User: A tryptophan on a strand stands out among the helices and loops of this site on the Glr0006 protein from Cyanophyceae.

The target sequence is: MEQSITENLWWVIPGKLGGVRKPTEAEIAELQASGVGGIVSVMDDPGNLDLYERAGLPYRWLPVKGGTAPTREQITQLQDFVEEQNALGAGVAVHCTSGRRRTGTFLAAYLIAQSHSSEEALQIVQTANPDVELREAQIEFLRNFARP

The starting 94-residue minibinder is: QEEEERLERIARRALRYIRRQARFAARALRRARRHGGHGRHYYRYLYSLLSFLESRLESLKKRYPRYFKDNSDAESLQRFLSRFRRRLQRLLSR

A model of the two together, with the target as the first chain:
């Protein structure tokens, strides 16, 4: 059962960074009305990038295979894009297909990079979206990423 | 005509979203107060979320004035958001 995109959108840093499922073309305007001015796809499929380009929606593609963790470089690229968009007053939404596991991993990693512990980052992600269930590889990545 | 119906649907869905997020935040606050084990960052996150939802609702009322004129659900939600944000502010203030 598919929710509307506005019901699916969840914020880990309200107005600045959140997660969402893969939007349809028609749903882009609803995302923008919700404060999303930049989008990051973490699907390993380039689907939707043409839609974001045509809509004039700033975007980045940081592909990750389903069930796997991102790289440290991809987190750096996410940080750069989020900081750029937030400086313009725009919120950023990260999506994969369902907007849960890969998306949740990127958002938690961002929070860790913002000086949260891995426990604090996961608490925020779980509060924002109780349906997030990370895979073992993703949890291990976050644990290692949190090391100084 | 069709455009007006489309805009109304967007506004109605956005209002429902804000209500759902407000309810999640309220439950999260009650659980955190009852059980402990949450740092100041967690309460700050909840406060930020409620503040954002309040701001979002104001923006929606301005963007979709026909839908929100005399909308008792939106007015009740505004009061709910304001009450819980103030409760969190007090908790964060010592």
């Amino acid at each position: 059962m598919e929710q509307s995109i506005t019901e699916n959108l969840w914020w880990v840093i309200p107005g600045k960074l959140g997660g969402v499922r893969k939007p349809t073309e028609a749903e882009i305007a609803e995302l923008q009305a919700s404060g999303v001015g930049g989008i990051v796809s973490v699907m390993d499929d380039p689907g939707n990038l043409d839609l974001y380009e045509r809509a004039g929606l700033p975007y980045r593609w940081l592909p990750v295979k389903g069930g796997t963790a991102p790289t440290r470089e991809q987190i750096t690229q996410l940080q750069d894009f989020v900081e750029e968009q937030n400086a313009l007053g725009a919120g950023v939404a990260v999506h994969c297909t369902s907007g849960r596991r890969r998306t949740g991993t990127f958002l938690a990693a961002y929070l860790i990079a913002q000086s949260h512990s891995s426990e604090e980052a996961l608490q925020i992600v779980q509060t924002a979206n109780p349906d997030v269930e990370l895979r073992e590889a993703q949890i291990e990545f976050l644990r290692n990423f949190a090391r100084p | 005509q069709e455009e007006e119906e489309r805009l109304e649907r967007i506004a109605r869905r956005a209002l429902r979203y804000i209500r759902r997020q407000a309810r999640f935040a309220a439950r999260a606050l009650r659980r955190a107060r009852r059980h402990g084990g949450h740092g100041r960052h967690y309460y700050r996150y909840l406060y930020s979320l409620l503040s954002f939802l309040e701001s979002r609702l104001e923006s929606l009322k301005k963007r979709y004035p026909r839908y929100f004129k005399d909308n008792s659900d939106a007015e009740s939600l505004q009061r709910f958001l304001s009450r819980f944000r103030r409760r969190l502010q007090r908790l964060l203030s010592r």

How do they meet?

Advisor: Every structure here, and every gain, loss or lack of effect, is a computational estimate rather than a measurement. On binder helix 2, F52 packs against that tryptophan, W11, and target loop residues P14 and G15, while binder Y45 hydrogen-bonds to the W11 backbone. On binder helix 1, R13 and R16 form salt bridges with target E30 and E7, respectively.

User: Binder I10 only grazes target E30, and F52 lies against W11 and the loop. What does I10F+F52W do?

Advisor: Predicted binding is improved, making this the current lead. The pose shifts, F10 rests on target Q32 and A33, and W52 keeps the old partners. Larger aromatic surfaces probably bury more of the target, though this variant cannot apportion the credit.

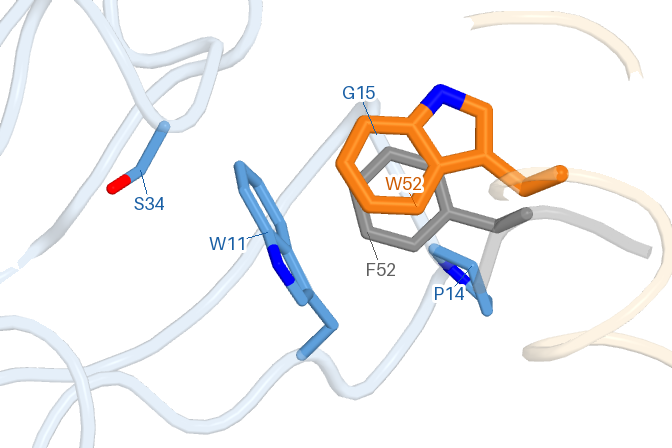
F52W beside target W11, P14, G15 and S34, with the old side chain gray, the new one orange and target residues blue. In every panel, a dashed line is a polar contact in that particular model; the text counts only contacts that most of the models share.

User: Binder L49 sits against target P14. What about L49A?

Advisor: It is strongly disfavored by the calculation, and no reliable pose emerges. Alanine is probably too short to cover the proline's nonpolar ring.

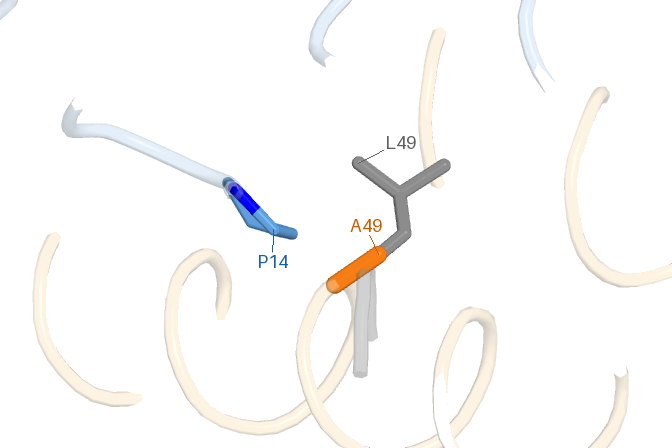
L49A beside target P14.

User: What if F10I restores isoleucine where the binder meets target Q32 and A33?

Advisor: Predicted binding is greatly reduced, and the binder's placement becomes uncertain. So F10 matters, at least alongside W52, perhaps because a flat ring fits this target helix better than a branched chain.

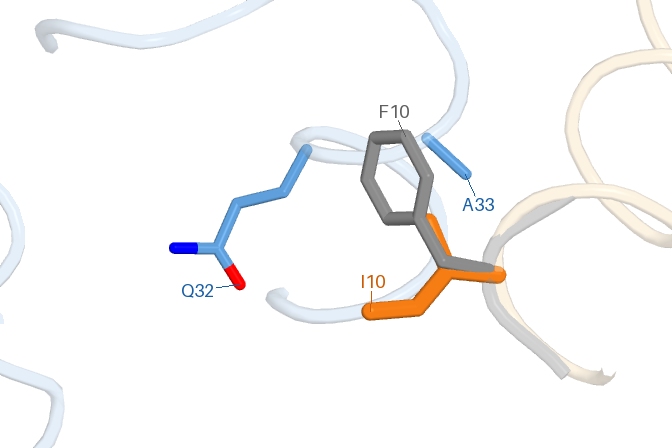
F10I overlaid on the earlier pose, with target Q32 and A33.

User: Binder W52 spans target W11, P14 and G15. How does W52Y fare?

Advisor: The calculation strongly disfavors it. Tyrosine keeps P14 and G15 but loses W11, suggesting that its single, hydroxyl-tipped ring suits this patch less well.

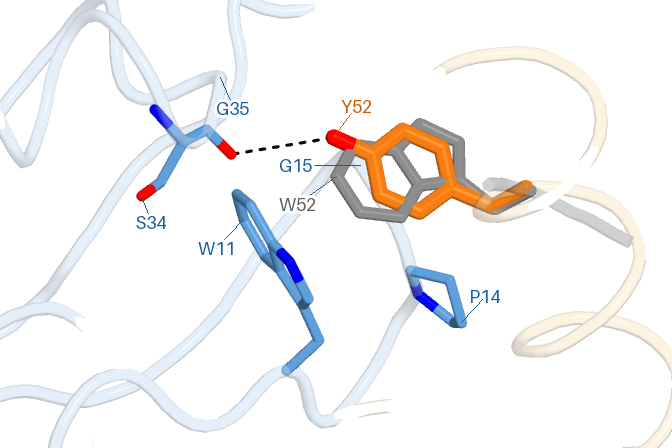
W52Y with target W11, P14, G15, S34 and G35.

User: And F10Q, replacing the ring on target Q32 and A33?

Advisor: Predicted binding is sharply reduced, with no dependable pose. Flexible, polar glutamine presumably lacks the same flat face that isoleucine does.

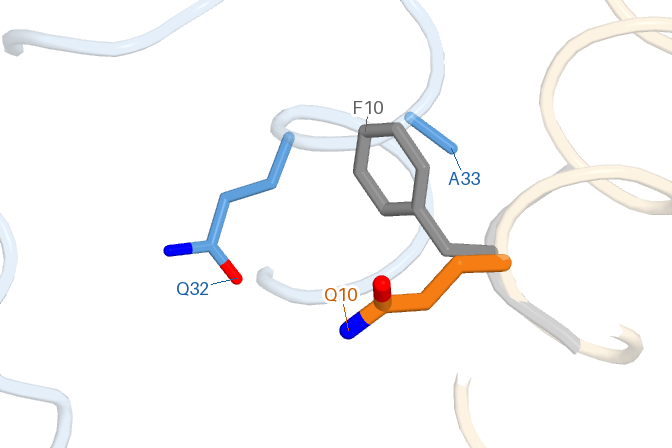
F10Q superimposed on the earlier pose, near target Q32 and A33.

User: In the current lead, binder R16 forms a salt bridge with target E30. What follows from R16T?

Advisor: Predicted binding is reduced. Threonine makes no consistent target contact, so the lost charge pair is the likely cost.

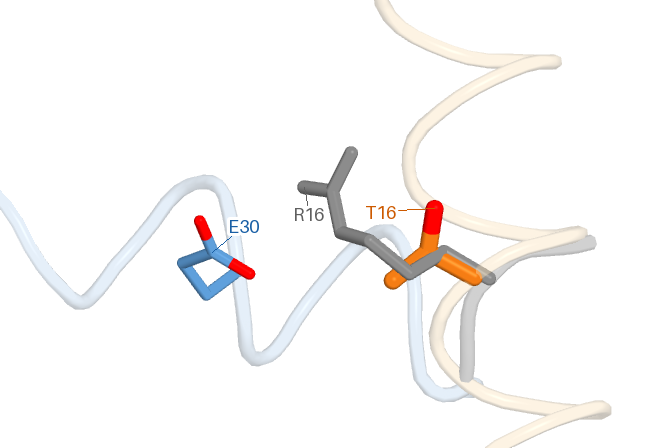
R16T near target E30.

User: Binder S48 brushes target P14, while W52 covers target W11, P14 and G15. What about S48L+W52Y?

Advisor: The pair is heavily disfavored by the calculation. L48 still only skims P14, and Y52 again misses W11. W52Y alone brings a large loss, so leucine's own effect is unclear.

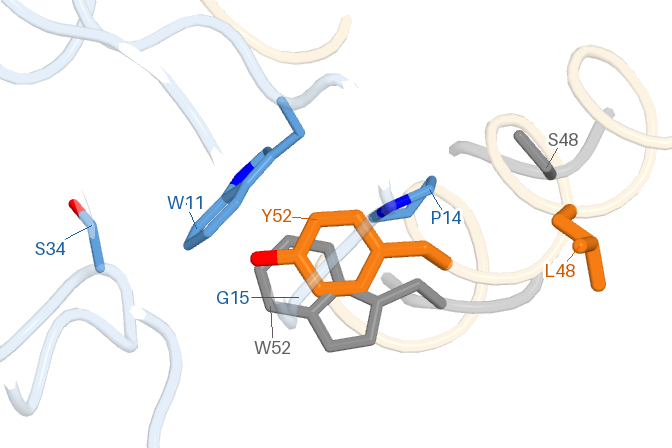
S48L+W52Y with target W11, P14, G15 and S34.

User: Binder Y17 contacts target T6, L9 and S34 and hydrogen-bonds to W11. What does Y17A do?

Advisor: It is favored by the calculation and joins the current lead. A17 sits against target T6 and E7 in a shifted pose, where binder F10 trades target Q32 for T6 and E30. Removing the bulky ring may let helix 1 settle more comfortably, outweighing the lost hydrogen bond.

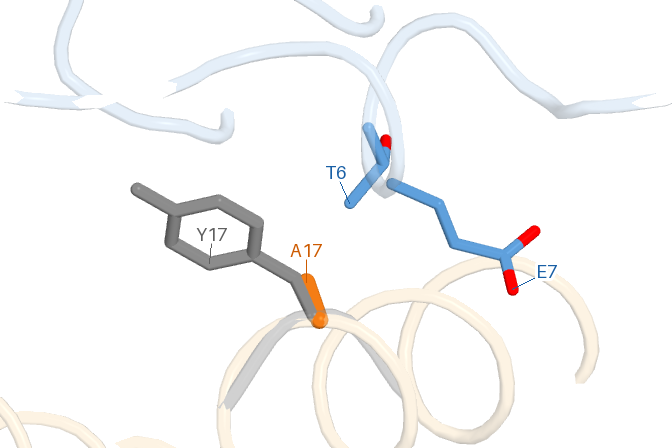
Y17A with target T6 and E7, the old binder overlaid on the new pose.

User: Binder R13 now touches target S4 and T6 and pairs with E30, while L49 covers target P14. And R13F+L49P?

Advisor: Predicted binding is greatly reduced, leaving no trustworthy pose. Phenylalanine cannot form the salt bridge, and proline may distort helix 2; either could be responsible.

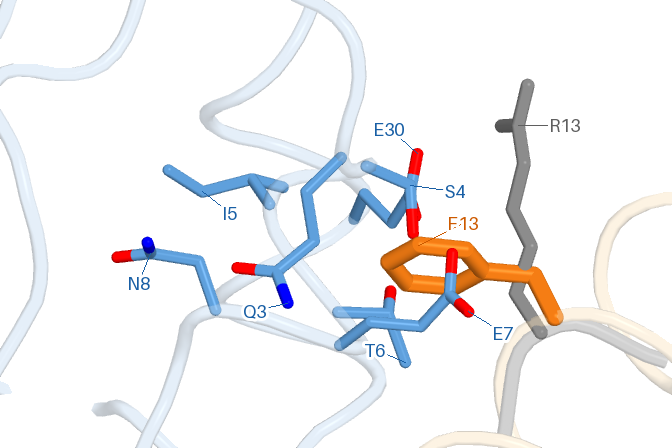
R13F on the earlier pose, with target Q3, S4, I5, T6, E7, N8 and E30.

User: Binder Y45 bonds to the target's W11 backbone and contacts its V12, I124 and T127; binder L46 grazes T127. What about Y45L+L46Y?

Advisor: The calculation strongly disfavors this swap and cannot place the binder reliably. Leucine lacks the hydrogen-bonding hydroxyl, a plausible cause, but Y46 could also crowd its surroundings.

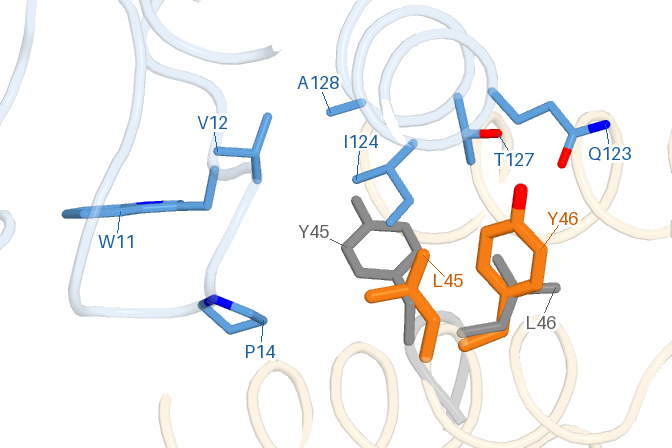
Y45L+L46Y on the earlier pose, with target residues including W11, V12, I124 and T127.

User: Binder A14 scarcely reaches target T6. How does A14F fare?

Advisor: Predicted binding is much reduced. F14 reaches target T6, A33 and S34, but binder F10 loses T6 and A33, and R13 loses T6. The new ring appears to displace its neighbors.

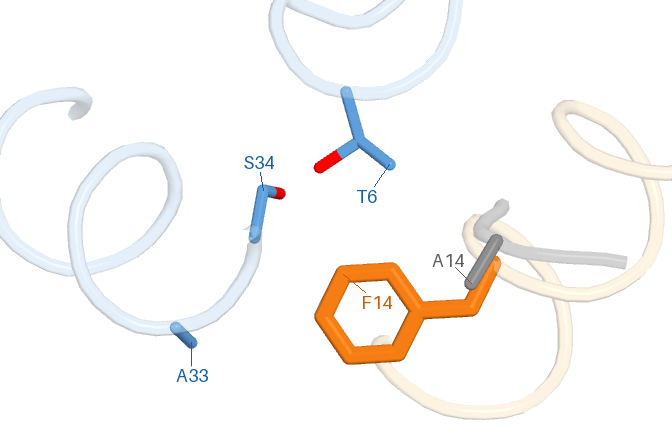
A14F with target T6, A33 and S34.

User: Binder A28 rests on target T127, and L49 on target P14. What about A28Q+L49V?

Advisor: It is strongly disfavored by the calculation, with no convincing pose. Shortening L49 may hurt, as with L49A, but glutamine's part cannot be separated.

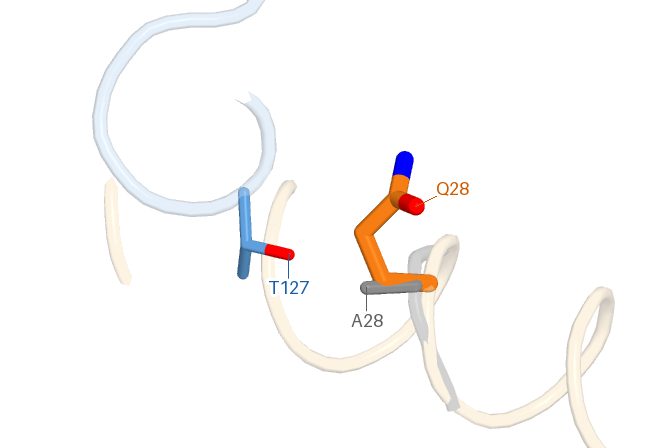
A28Q beside target T127.

User: What does W52V do where the binder meets target W11, P14 and G15?

Advisor: Predicted binding is sharply reduced. The pose moves, and valine retains only P14. As with tyrosine, this suggests that reaching both W11 and the loop matters.

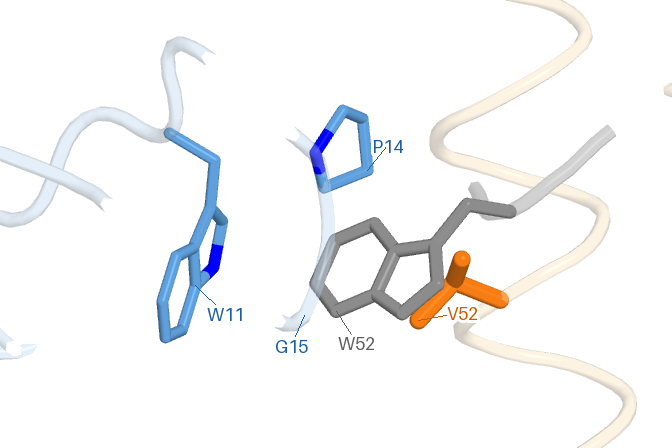
W52V with target W11, P14 and G15.

User: Binder R20 makes a salt bridge with target D131. And R20T?

Advisor: The calculation heavily disfavors it. Threonine has no stable target partner, and binder F10 and R13 both lose target T6. The long, charged arginine may help hold helix 1 in place.

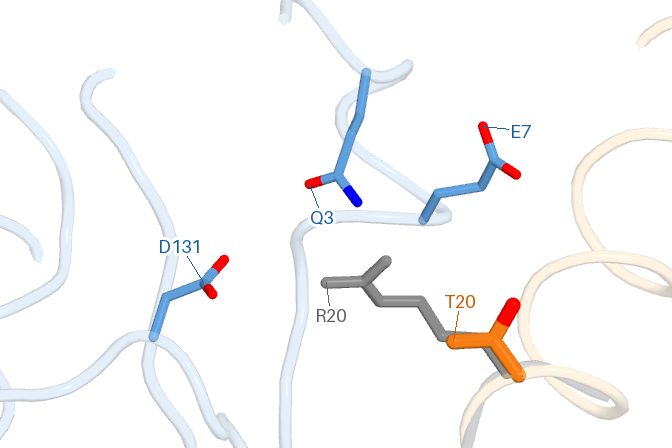
R20T with target Q3, E7 and D131.

User: Binder R27 has no persistent target contact. What does R27Y change?

Advisor: Predicted binding is essentially unchanged, so the current lead keeps R27. Tyrosine finds no lasting partner either. Elsewhere, binder Y42 gains target T127, while F10 loses target T6 and R20 loses its salt bridge, so that bridge alone may not explain R20T.

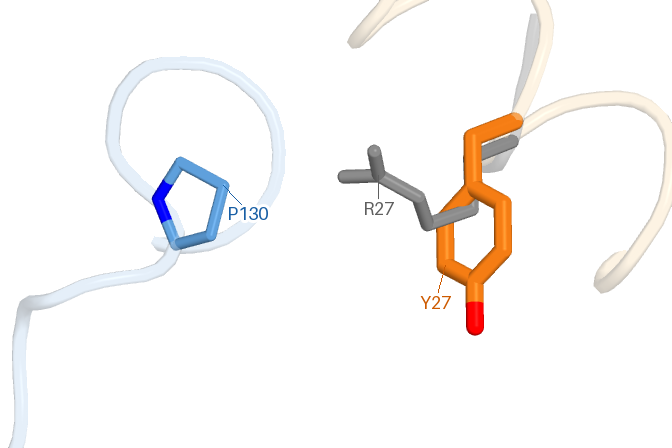
R27Y near target P130.

User: What about A28R, at the binder alanine lying against target T127?

Advisor: Predicted binding is improved, and the mutation enters the current lead. R28 hydrogen-bonds to the backbone of target T127 and A128, where carbonyls at a helix end plausibly welcome a positive donor. The pose shifts too, bringing binder F10, A14 and A17 against target Q32, A33 and S34, respectively.

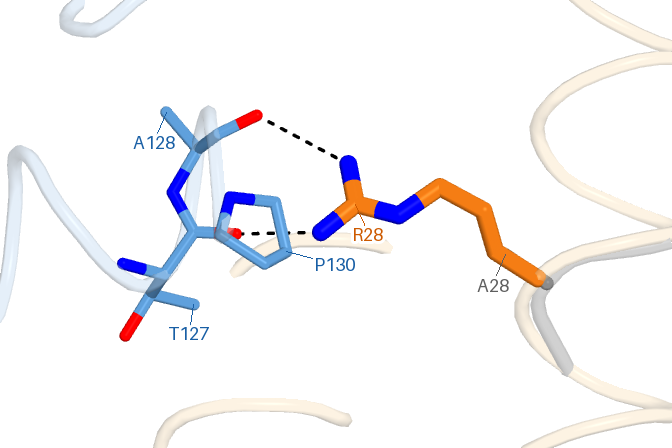
A28R with target T127, A128 and P130, the old binder overlaid on the new pose.

User: Binder Q21 touches target T6, and R28 holds those backbone bonds. How does Q21H+R28Y fare?

Advisor: It is strongly disfavored by the calculation. H21 bonds to the target's T6 backbone; Y28 keeps the T127 bond and lies against target T127 and P130, but loses A128. Giving up that bond and the charge may be costly, though H21 could contribute.

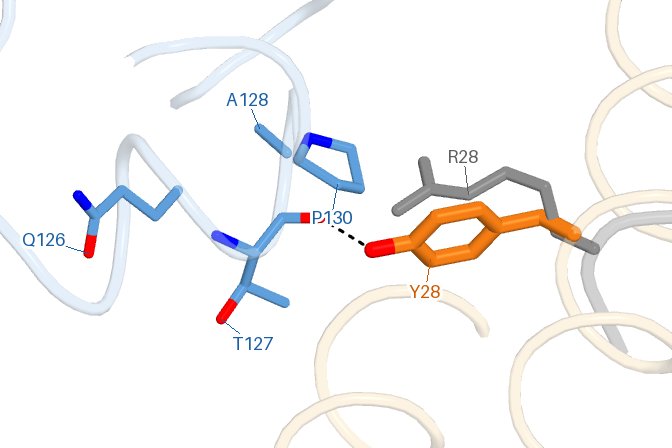
R28Y with target Q126, T127, A128 and P130.

User: Binder D73, on helix 3, has no regular target partner. What about D73R?

Advisor: Predicted binding is about the same, and the current lead keeps D73. Arginine also makes no sustained contact, probably because this position lies away from the interface.

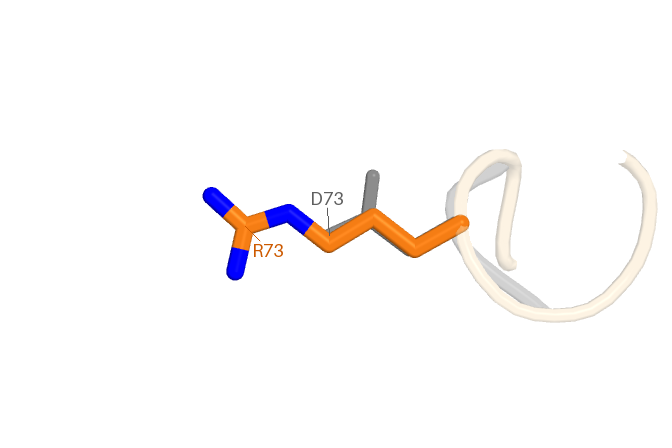
D73R, with no target residue near enough to draw.

User: Which design comes out best overall?

Advisor: The one carrying I10F+Y17A+A28R+F52W. Its predicted binding is greatly improved over the start, and its interface is modelled with confidence.

Its sequence is: QEEEERLERFARRALRAIRRQARFAARRLRRARRHGGHGRHYYRYLYSLLSWLESRLESLKKRYPRYFKDNSDAESLQRFLSRFRRRLQRLLSR

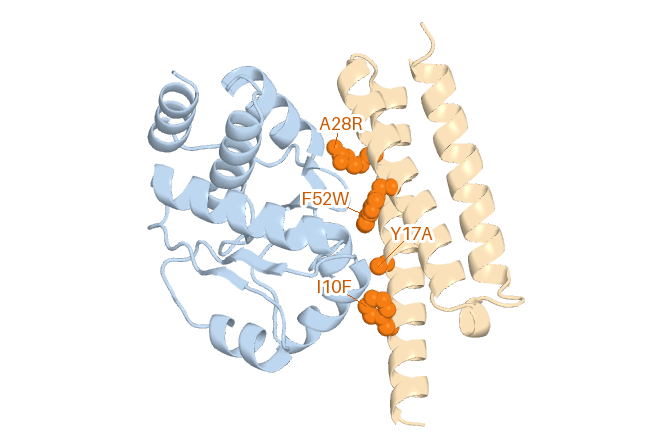
The whole final complex, with the target pale blue, the binder pale orange and side chains differing from the start as orange spheres.

User: So what does this target want from a binder?

Advisor: On binder helix 2, the predictions favor a broad tryptophan at 52 spanning target W11, P14 and G15, and leucine at 49 covering P14. Tyrosine at 45 supplies a hydrogen bond to the W11 backbone, though no variant isolates its value.

On helix 1, they favor an aromatic ring at 10 against target Q32 and A33, small residues at 14 and 17 against target A33 and S34, and arginine at 28 reaching the target's T127 and A128 backbone. Arginines are also preferred over threonine at 16 and 20, both pairing with target E30 in the final model. Binder R27 pairs with target E7 there, although it tolerates tyrosine in an earlier pose.

The predictions argue against shrinking 49 or 52, removing the ring at 10, shortening the arginines at 16 and 20, or adding bulk at 14, where new contacts come at the expense of existing ones.